# Design review: an antibody Fv against a DUF1127 domain-containing protein from Rhodobacterales

Target sequence: MTYANDIRSAAPASSASFGGLFKSLAERFARYKVYRETVLELSGLTDRDLADLGMSRASINAVAYEAAYGK

Starting Fv: VH: DVKLVESGGGLVKLGGSLKLSCAASGFKIRLLDMSWVRQTPEKRLELVATIIAFVDDTYHPDTMKGRFTISRDNAKNTLYLQMSSLKSEDTALYYCARQLNFNIPALAYWGQGTTLTVSS VL: DVVMTQTPLSLPVSLGDPASISCRSSQSLLDSNGDTQLHWYLQKPGQSPKLLIYKASNRASGVPDKFSGSGSGTDFTLKISRVEAEDQGVYFCSQSLDLSITFGGGTKLEIK

Binder residues are labelled HC for the heavy chain; the light chain (LC) is never changed. Numbering is sequential along each chain, not by an antibody scheme. All structures and outcomes here are computed predictions, plausible but unverified by measurement.

The site on the target combines helical residues, including Thr38, Glu41, Leu42, Leu53, Val63 and Ala67, with loop residues Leu45, Gly54 and Met55. It is mostly nonpolar, although Glu41 carries a negative charge. In the starting design, CDR-H1 reaches from target Thr38 and Glu41 to Leu53, CDR-H2 covers Thr38, Val63 and Ala67, and CDR-H3 follows Leu53 through Met55.

## Tryptophan in place of HC Phe54

HC Phe54, in CDR-H2, rests against target Thr38, Val63 and Ala67. Relative to the starting design, tryptophan here is predicted to weaken the association. The mutant has no reliable pose, but the larger ring may not fit the space. Phenylalanine stays.

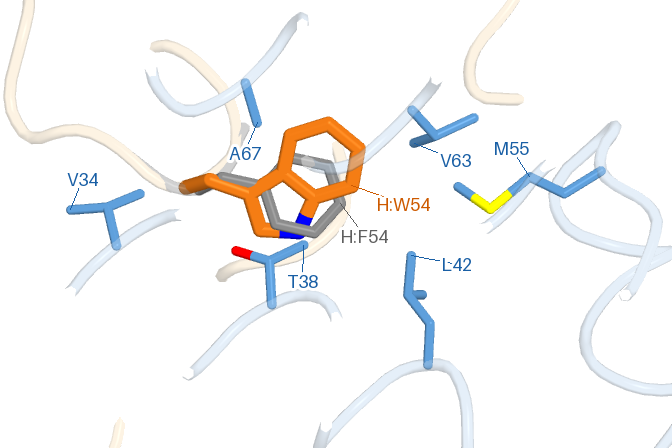
Tryptophan (orange) in place of HC Phe54 (gray), with target residues including Thr38, Val63 and Ala67 in blue. Each close-up shows one of several predicted models, with close polar atoms joined by dashes; the text follows the consensus of the predictions, so the two can differ.

## Glutamate in place of HC Arg30, serine in place of HC Asp57

HC Arg30, in CDR-H1, hydrogen-bonds to target Thr38 and forms a salt bridge with Glu41, while HC Asp57, in CDR-H2, only grazes target Lys71. The double mutant is modelled as affinity-lowering and is dropped. Its placement is uncertain. Repulsion between the new glutamate and target Glu41 is plausible, though the two changes cannot be separated.

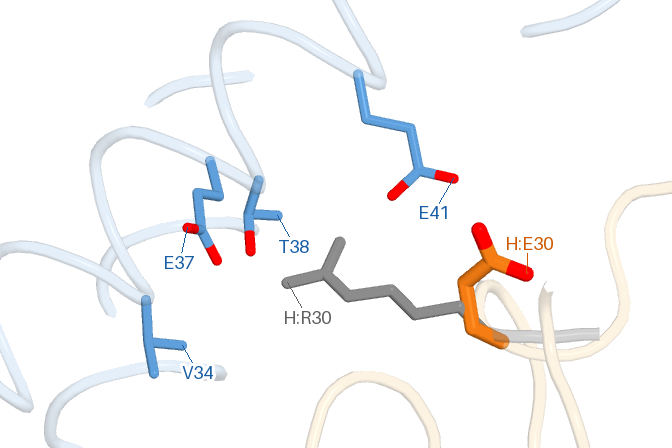
Glutamate in place of HC Arg30, with target Val34, Glu37, Thr38 and Glu41.

## Phenylalanine in place of HC Leu31

HC Leu31, in CDR-H1, lies against target Glu41, Leu42 and Leu53. With phenylalanine, we'd expect binding on par with the working design's. The ring keeps those partners and reaches target Leu45, while HC Lys28 loses its packing against Glu41. Gain and loss may cancel, and leucine is retained.

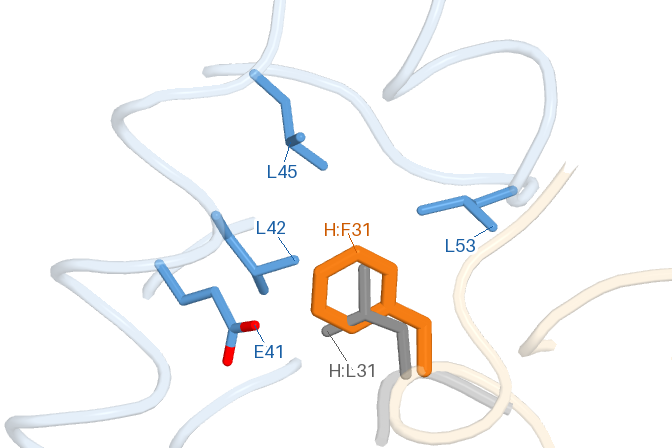
Phenylalanine in place of HC Leu31, with target Glu41, Leu42, Leu45 and Leu53.

## Aspartate in place of HC Asn101

HC Asn101, in CDR-H3, touches target Leu53 and Gly54. What aspartate does to predicted binding is essentially nothing. It meets the same residues, suggesting that shape matters more than charge here. The working design keeps asparagine.

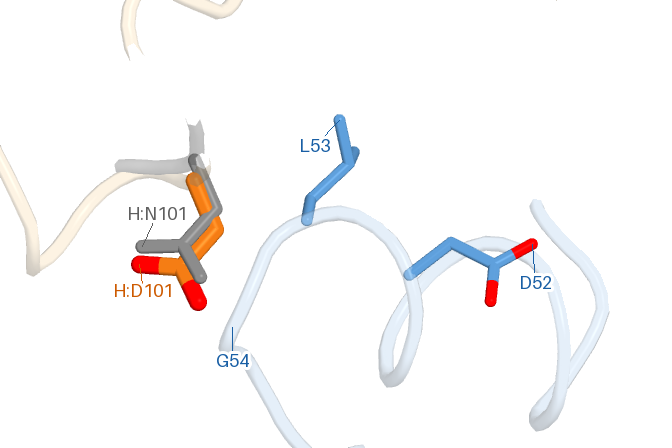
Aspartate in place of HC Asn101, with target Asp52, Leu53 and Gly54.

## Glycine in place of HC Leu32

HC Leu32, in CDR-H1, leans on target Leu53. The thing to know about glycine here is that it weakens the modelled interaction. No dependable pose emerges, but removing the side chain probably uncovers target Leu53 and may loosen the binder's loop. The change is discarded.

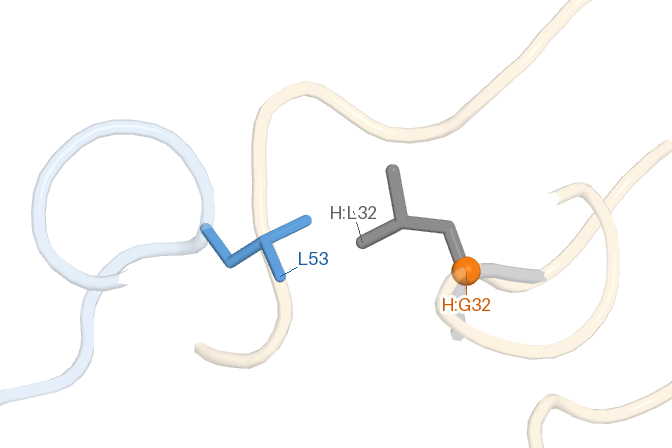
Glycine in place of HC Leu32, with target Leu53.

## Proline in place of HC Phe54

Proline replaces the aromatic ring that covers target Thr38, Val63 and Ala67. Relative to the working design, it greatly weakens the predicted association and is not kept. The complex cannot be modelled with confidence. Proline is probably too short to span the patch, and its constrained backbone may distort CDR-H2.

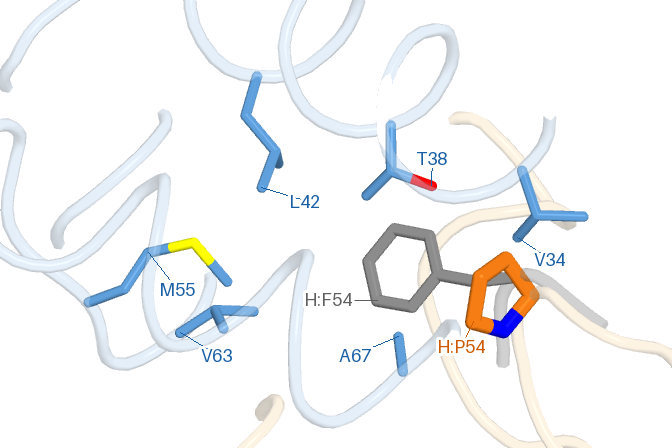
Proline in place of HC Phe54, with target residues including Thr38, Val63 and Ala67.

## Isoleucine in place of HC Phe102

HC Phe102, in CDR-H3, contacts target Met55 and Val63 and shares a backbone-to-backbone hydrogen bond with Leu53. The isoleucine mutant is predicted to enhance affinity and becomes the working design.

The backbone bond survives, and the residue now sits against target Gly54 and Met55, giving up Val63. Elsewhere, HC Lys28 loses its salt bridge to target Glu41. A compact, branched side chain may suit this target loop better, though the contacts alone do not explain the gain.

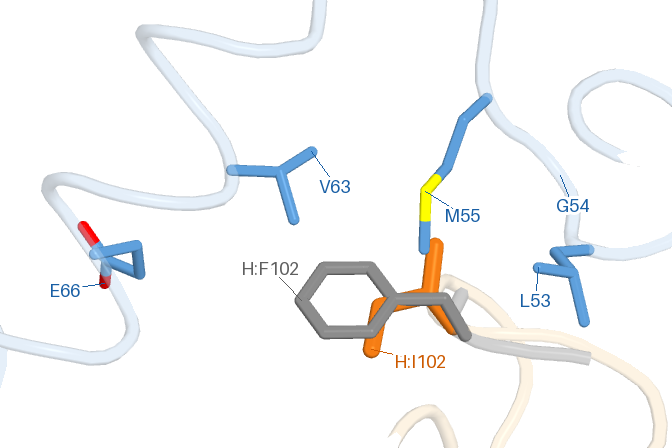
Isoleucine in place of HC Phe102, with target Leu53, Gly54, Met55 and Val63.

## Histidine in place of HC Lys28

HC Lys28, in CDR-H1, now simply rests against target Glu41. For the histidine mutant, we'd expect weaker binding than the working design's. Histidine trades that packing for a hydrogen bond to Glu41, which may not repay the lost contact or the loss of a full positive charge near the acid. This mutant is set aside.

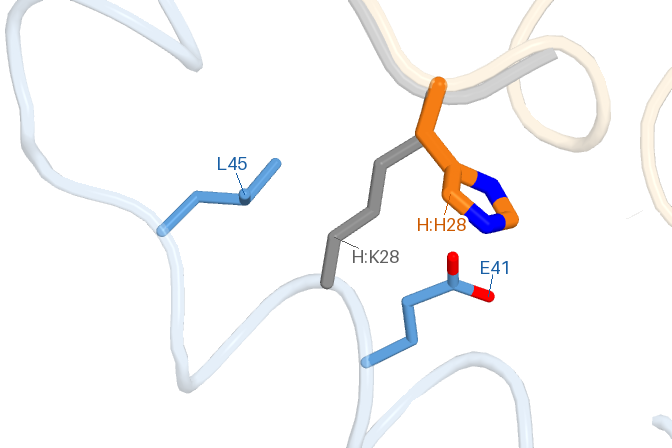
Histidine in place of HC Lys28, with target Glu41 and Leu45.

## Isoleucine in place of HC Leu32

This change moves the branch point of the side chain that meets target Leu53. What it does to computed binding is improve it, so it joins HC Ile102 in the working design.

Isoleucine still touches target Leu53. HC Lys28 regains its salt bridge with target Glu41, while HC Val55 loses contact with target Val34. Branching closer to the backbone may subtly reposition CDR-H1 while preserving its nonpolar bulk.

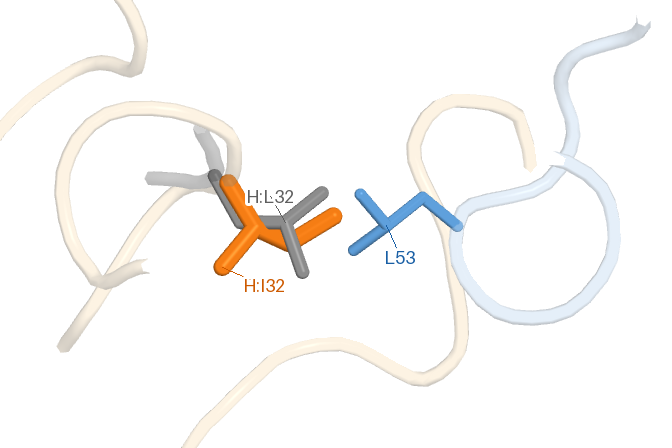
Isoleucine in place of HC Leu32, with target Leu53.

## Aspartate in place of HC Phe54

Here a small acid replaces the ring facing target Thr38, Val63 and Ala67. The main point about aspartate is that it sharply weakens the predicted interaction, so it is rejected. There is no trustworthy pose, but burying a charge against this largely nonpolar patch is likely to be costly.

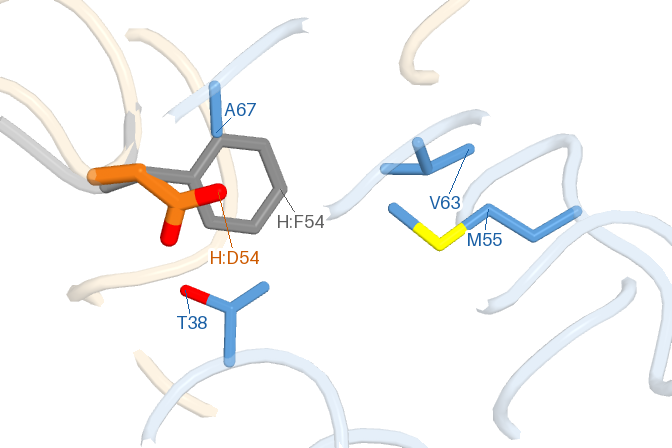
Aspartate in place of HC Phe54, laid onto the earlier design's pose, with target Thr38, Met55, Val63 and Ala67.

## Leucine in place of HC Phe54

Leucine offers a smaller, aliphatic side chain where phenylalanine meets target Thr38, Val63 and Ala67. Relative to the working design, it weakens the modelled association. It retains Thr38 and Ala67 but misses Val63, suggesting that this position needs reach as well as hydrophobicity. The change is not carried forward.

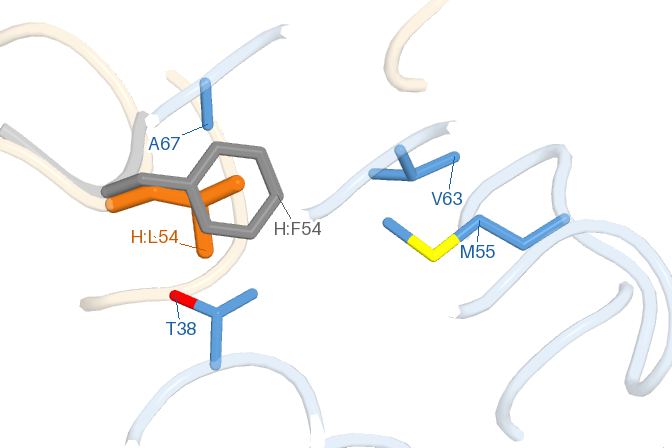
Leucine in place of HC Phe54, with target Thr38, Met55, Val63 and Ala67.

## Tyrosine in place of HC Lys28

In the working design, HC Lys28 lies along target Glu41 and Leu45 and pairs with the charge of Glu41. The tyrosine mutant is computed to lower affinity substantially and is dropped. Only the Leu45 contact remains, so losing hold of target Glu41 is the likely cause.

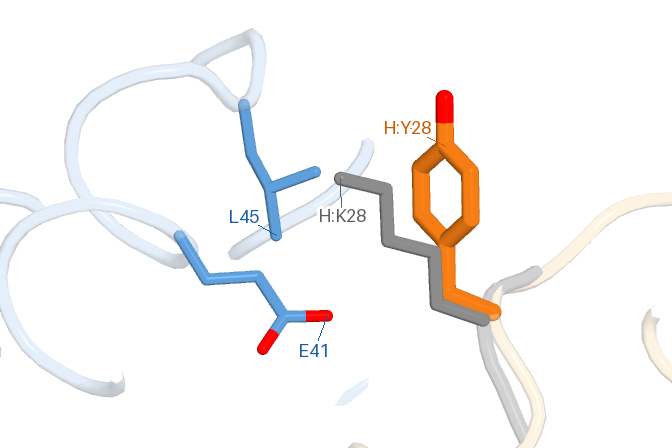
Tyrosine in place of HC Lys28, with target Glu41 and Leu45.

## Lysine in place of HC Leu31

HC Leu31 sits among target Glu41, Leu42 and Leu53. With lysine, we'd expect far weaker binding than the working design's. The pose is too uncertain to read, but placing a charge beside the target's leucines probably costs more than any attraction to Glu41 returns. Leucine stays.

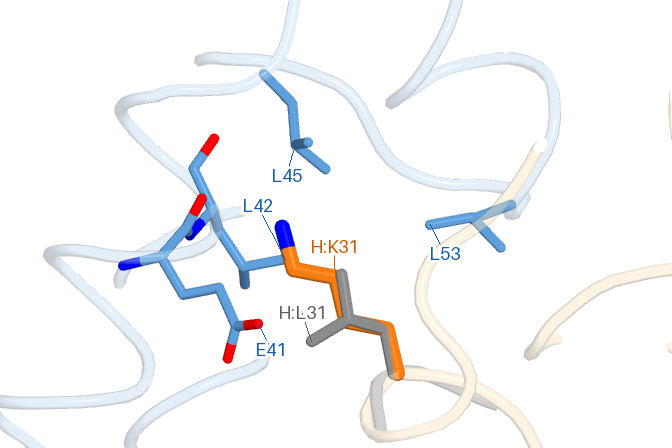
Lysine in place of HC Leu31, laid onto the earlier design's pose, with target Glu41, Leu42, Leu45 and Leu53.

## Asparagine in place of both HC Arg30 and HC Ile102

HC Arg30 engages target Thr38 and Glu41, while HC Ile102 bonds to the backbone of target Leu53 and touches Gly54 and Met55. What the paired changes do to predicted binding is reduce it severely, and neither is kept.

HC Asn30 hydrogen-bonds to target Glu41, without the salt bridge or the Thr38 bond. HC Asn102 keeps its backbone bond and the target Met55 contact and adds a hydrogen bond to the Leu53 backbone, but leaves Gly54. HC Phe54 picks up target Leu42. The new hydrogen bonds apparently cannot replace the lost charge pairing and nonpolar surface, though either change could dominate.

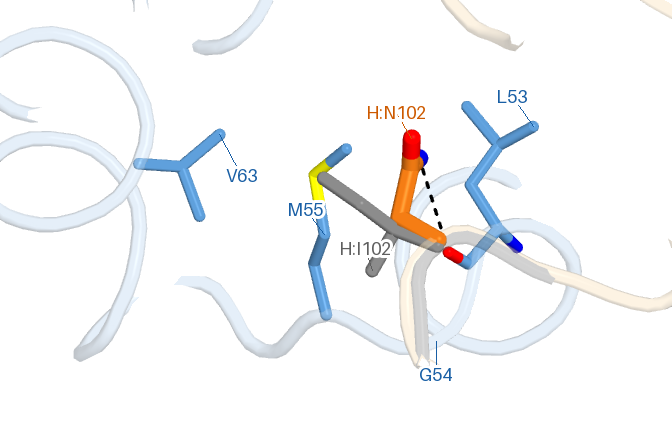
Asparagine in place of HC Ile102, with target Leu53, Gly54, Met55 and Val63.

## Alanine in place of HC Ile32

HC Ile32 presses against target Leu53. The thing to know about alanine is that it is expected to weaken the interaction. Its methyl group scarcely reaches Leu53, which, like the glycine result, suggests a need for nonpolar bulk. Isoleucine remains.

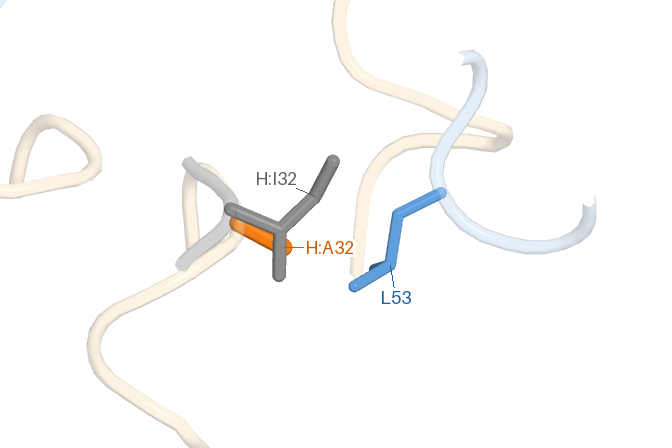
Alanine in place of HC Ile32, with target Leu53.

## Histidine in place of HC Lys28, methionine in place of HC Phe54

HC Lys28 contacts target Leu45 and Glu41, with a salt bridge to the latter, and HC Phe54 spans target Thr38, Val63 and Ala67. Relative to the working design, the pair strengthens the predicted association, and both changes are adopted.

HC His28 hydrogen-bonds to target Glu41 while nestling against it and Leu45. HC Met54 keeps all of phenylalanine's partners, perhaps because its flexible chain can follow the surface, and HC Arg30 gains packing against target Thr38. Histidine alone is unfavorable in the earlier HC Leu32 background, and methionine is never tried alone, so the gain can only be assigned to the pair.

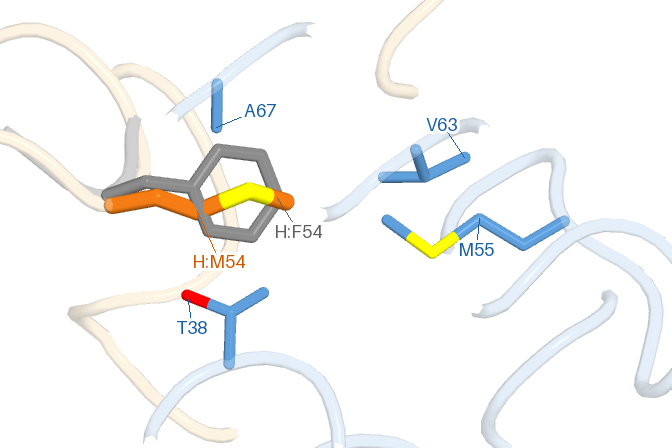
Methionine in place of HC Phe54, with target Thr38, Met55, Val63 and Ala67.

## The resulting design

The best design overall carries HC His28, Ile32, Met54 and Ile102. Its interface is modelled with confidence, and it is predicted to bind far better than the starting Fv.

Final Fv: VH: DVKLVESGGGLVKLGGSLKLSCAASGFHIRLIDMSWVRQTPEKRLELVATIIAMVDDTYHPDTMKGRFTISRDNAKNTLYLQMSSLKSEDTALYYCARQLNINIPALAYWGQGTTLTVSS VL: DVVMTQTPLSLPVSLGDPASISCRSSQSLLDSNGDTQLHWYLQKPGQSPKLLIYKASNRASGVPDKFSGSGSGTDFTLKISRVEAEDQGVYFCSQSLDLSITFGGGTKLEIK

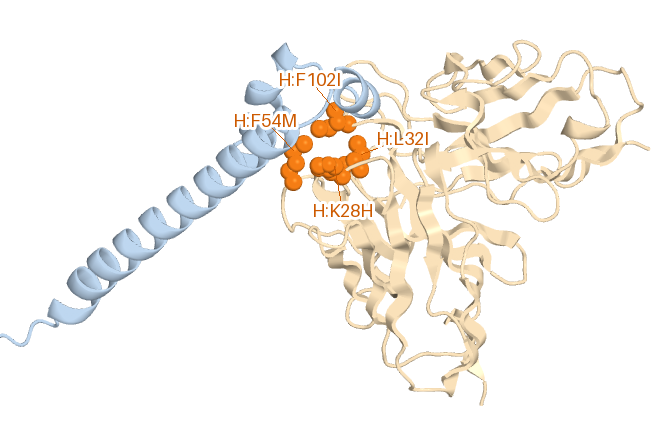
The whole final complex, with the target pale blue, the binder pale orange and side chains that differ from the start as orange spheres.

## What this target wants from a binder

The predictions favor a heavy-chain interface with polar partners for target Glu41 and well-fitted nonpolar side chains beside them. HC Arg30 supplies the salt bridge and a hydrogen bond to target Thr38, though it is only ever changed alongside another residue. HC position 28 appears to need close contact with target Glu41, through lysine or, in the company of HC Ile32 and Met54, histidine.

Around target Leu42 and Leu53, the models prefer leucine or phenylalanine at HC 31 and isoleucine at HC 32. HC 54 does best with a hydrophobic side chain spanning target Thr38, Val63 and Ala67: phenylalanine, or methionine paired with HC His28. In CDR-H3, isoleucine is favored at HC 102, which bonds to the target backbone at Leu53 as HC Asn103 does at Gly54. HC 101 accepts asparagine or aspartate.

The predictions argue against tyrosine at HC 28, lysine at HC 31, glycine or alanine at HC 32, and tryptophan, leucine and especially proline or aspartate at HC 54. An added hydrogen bond is not enough to improve predicted binding when it comes with lost packing or charge pairing.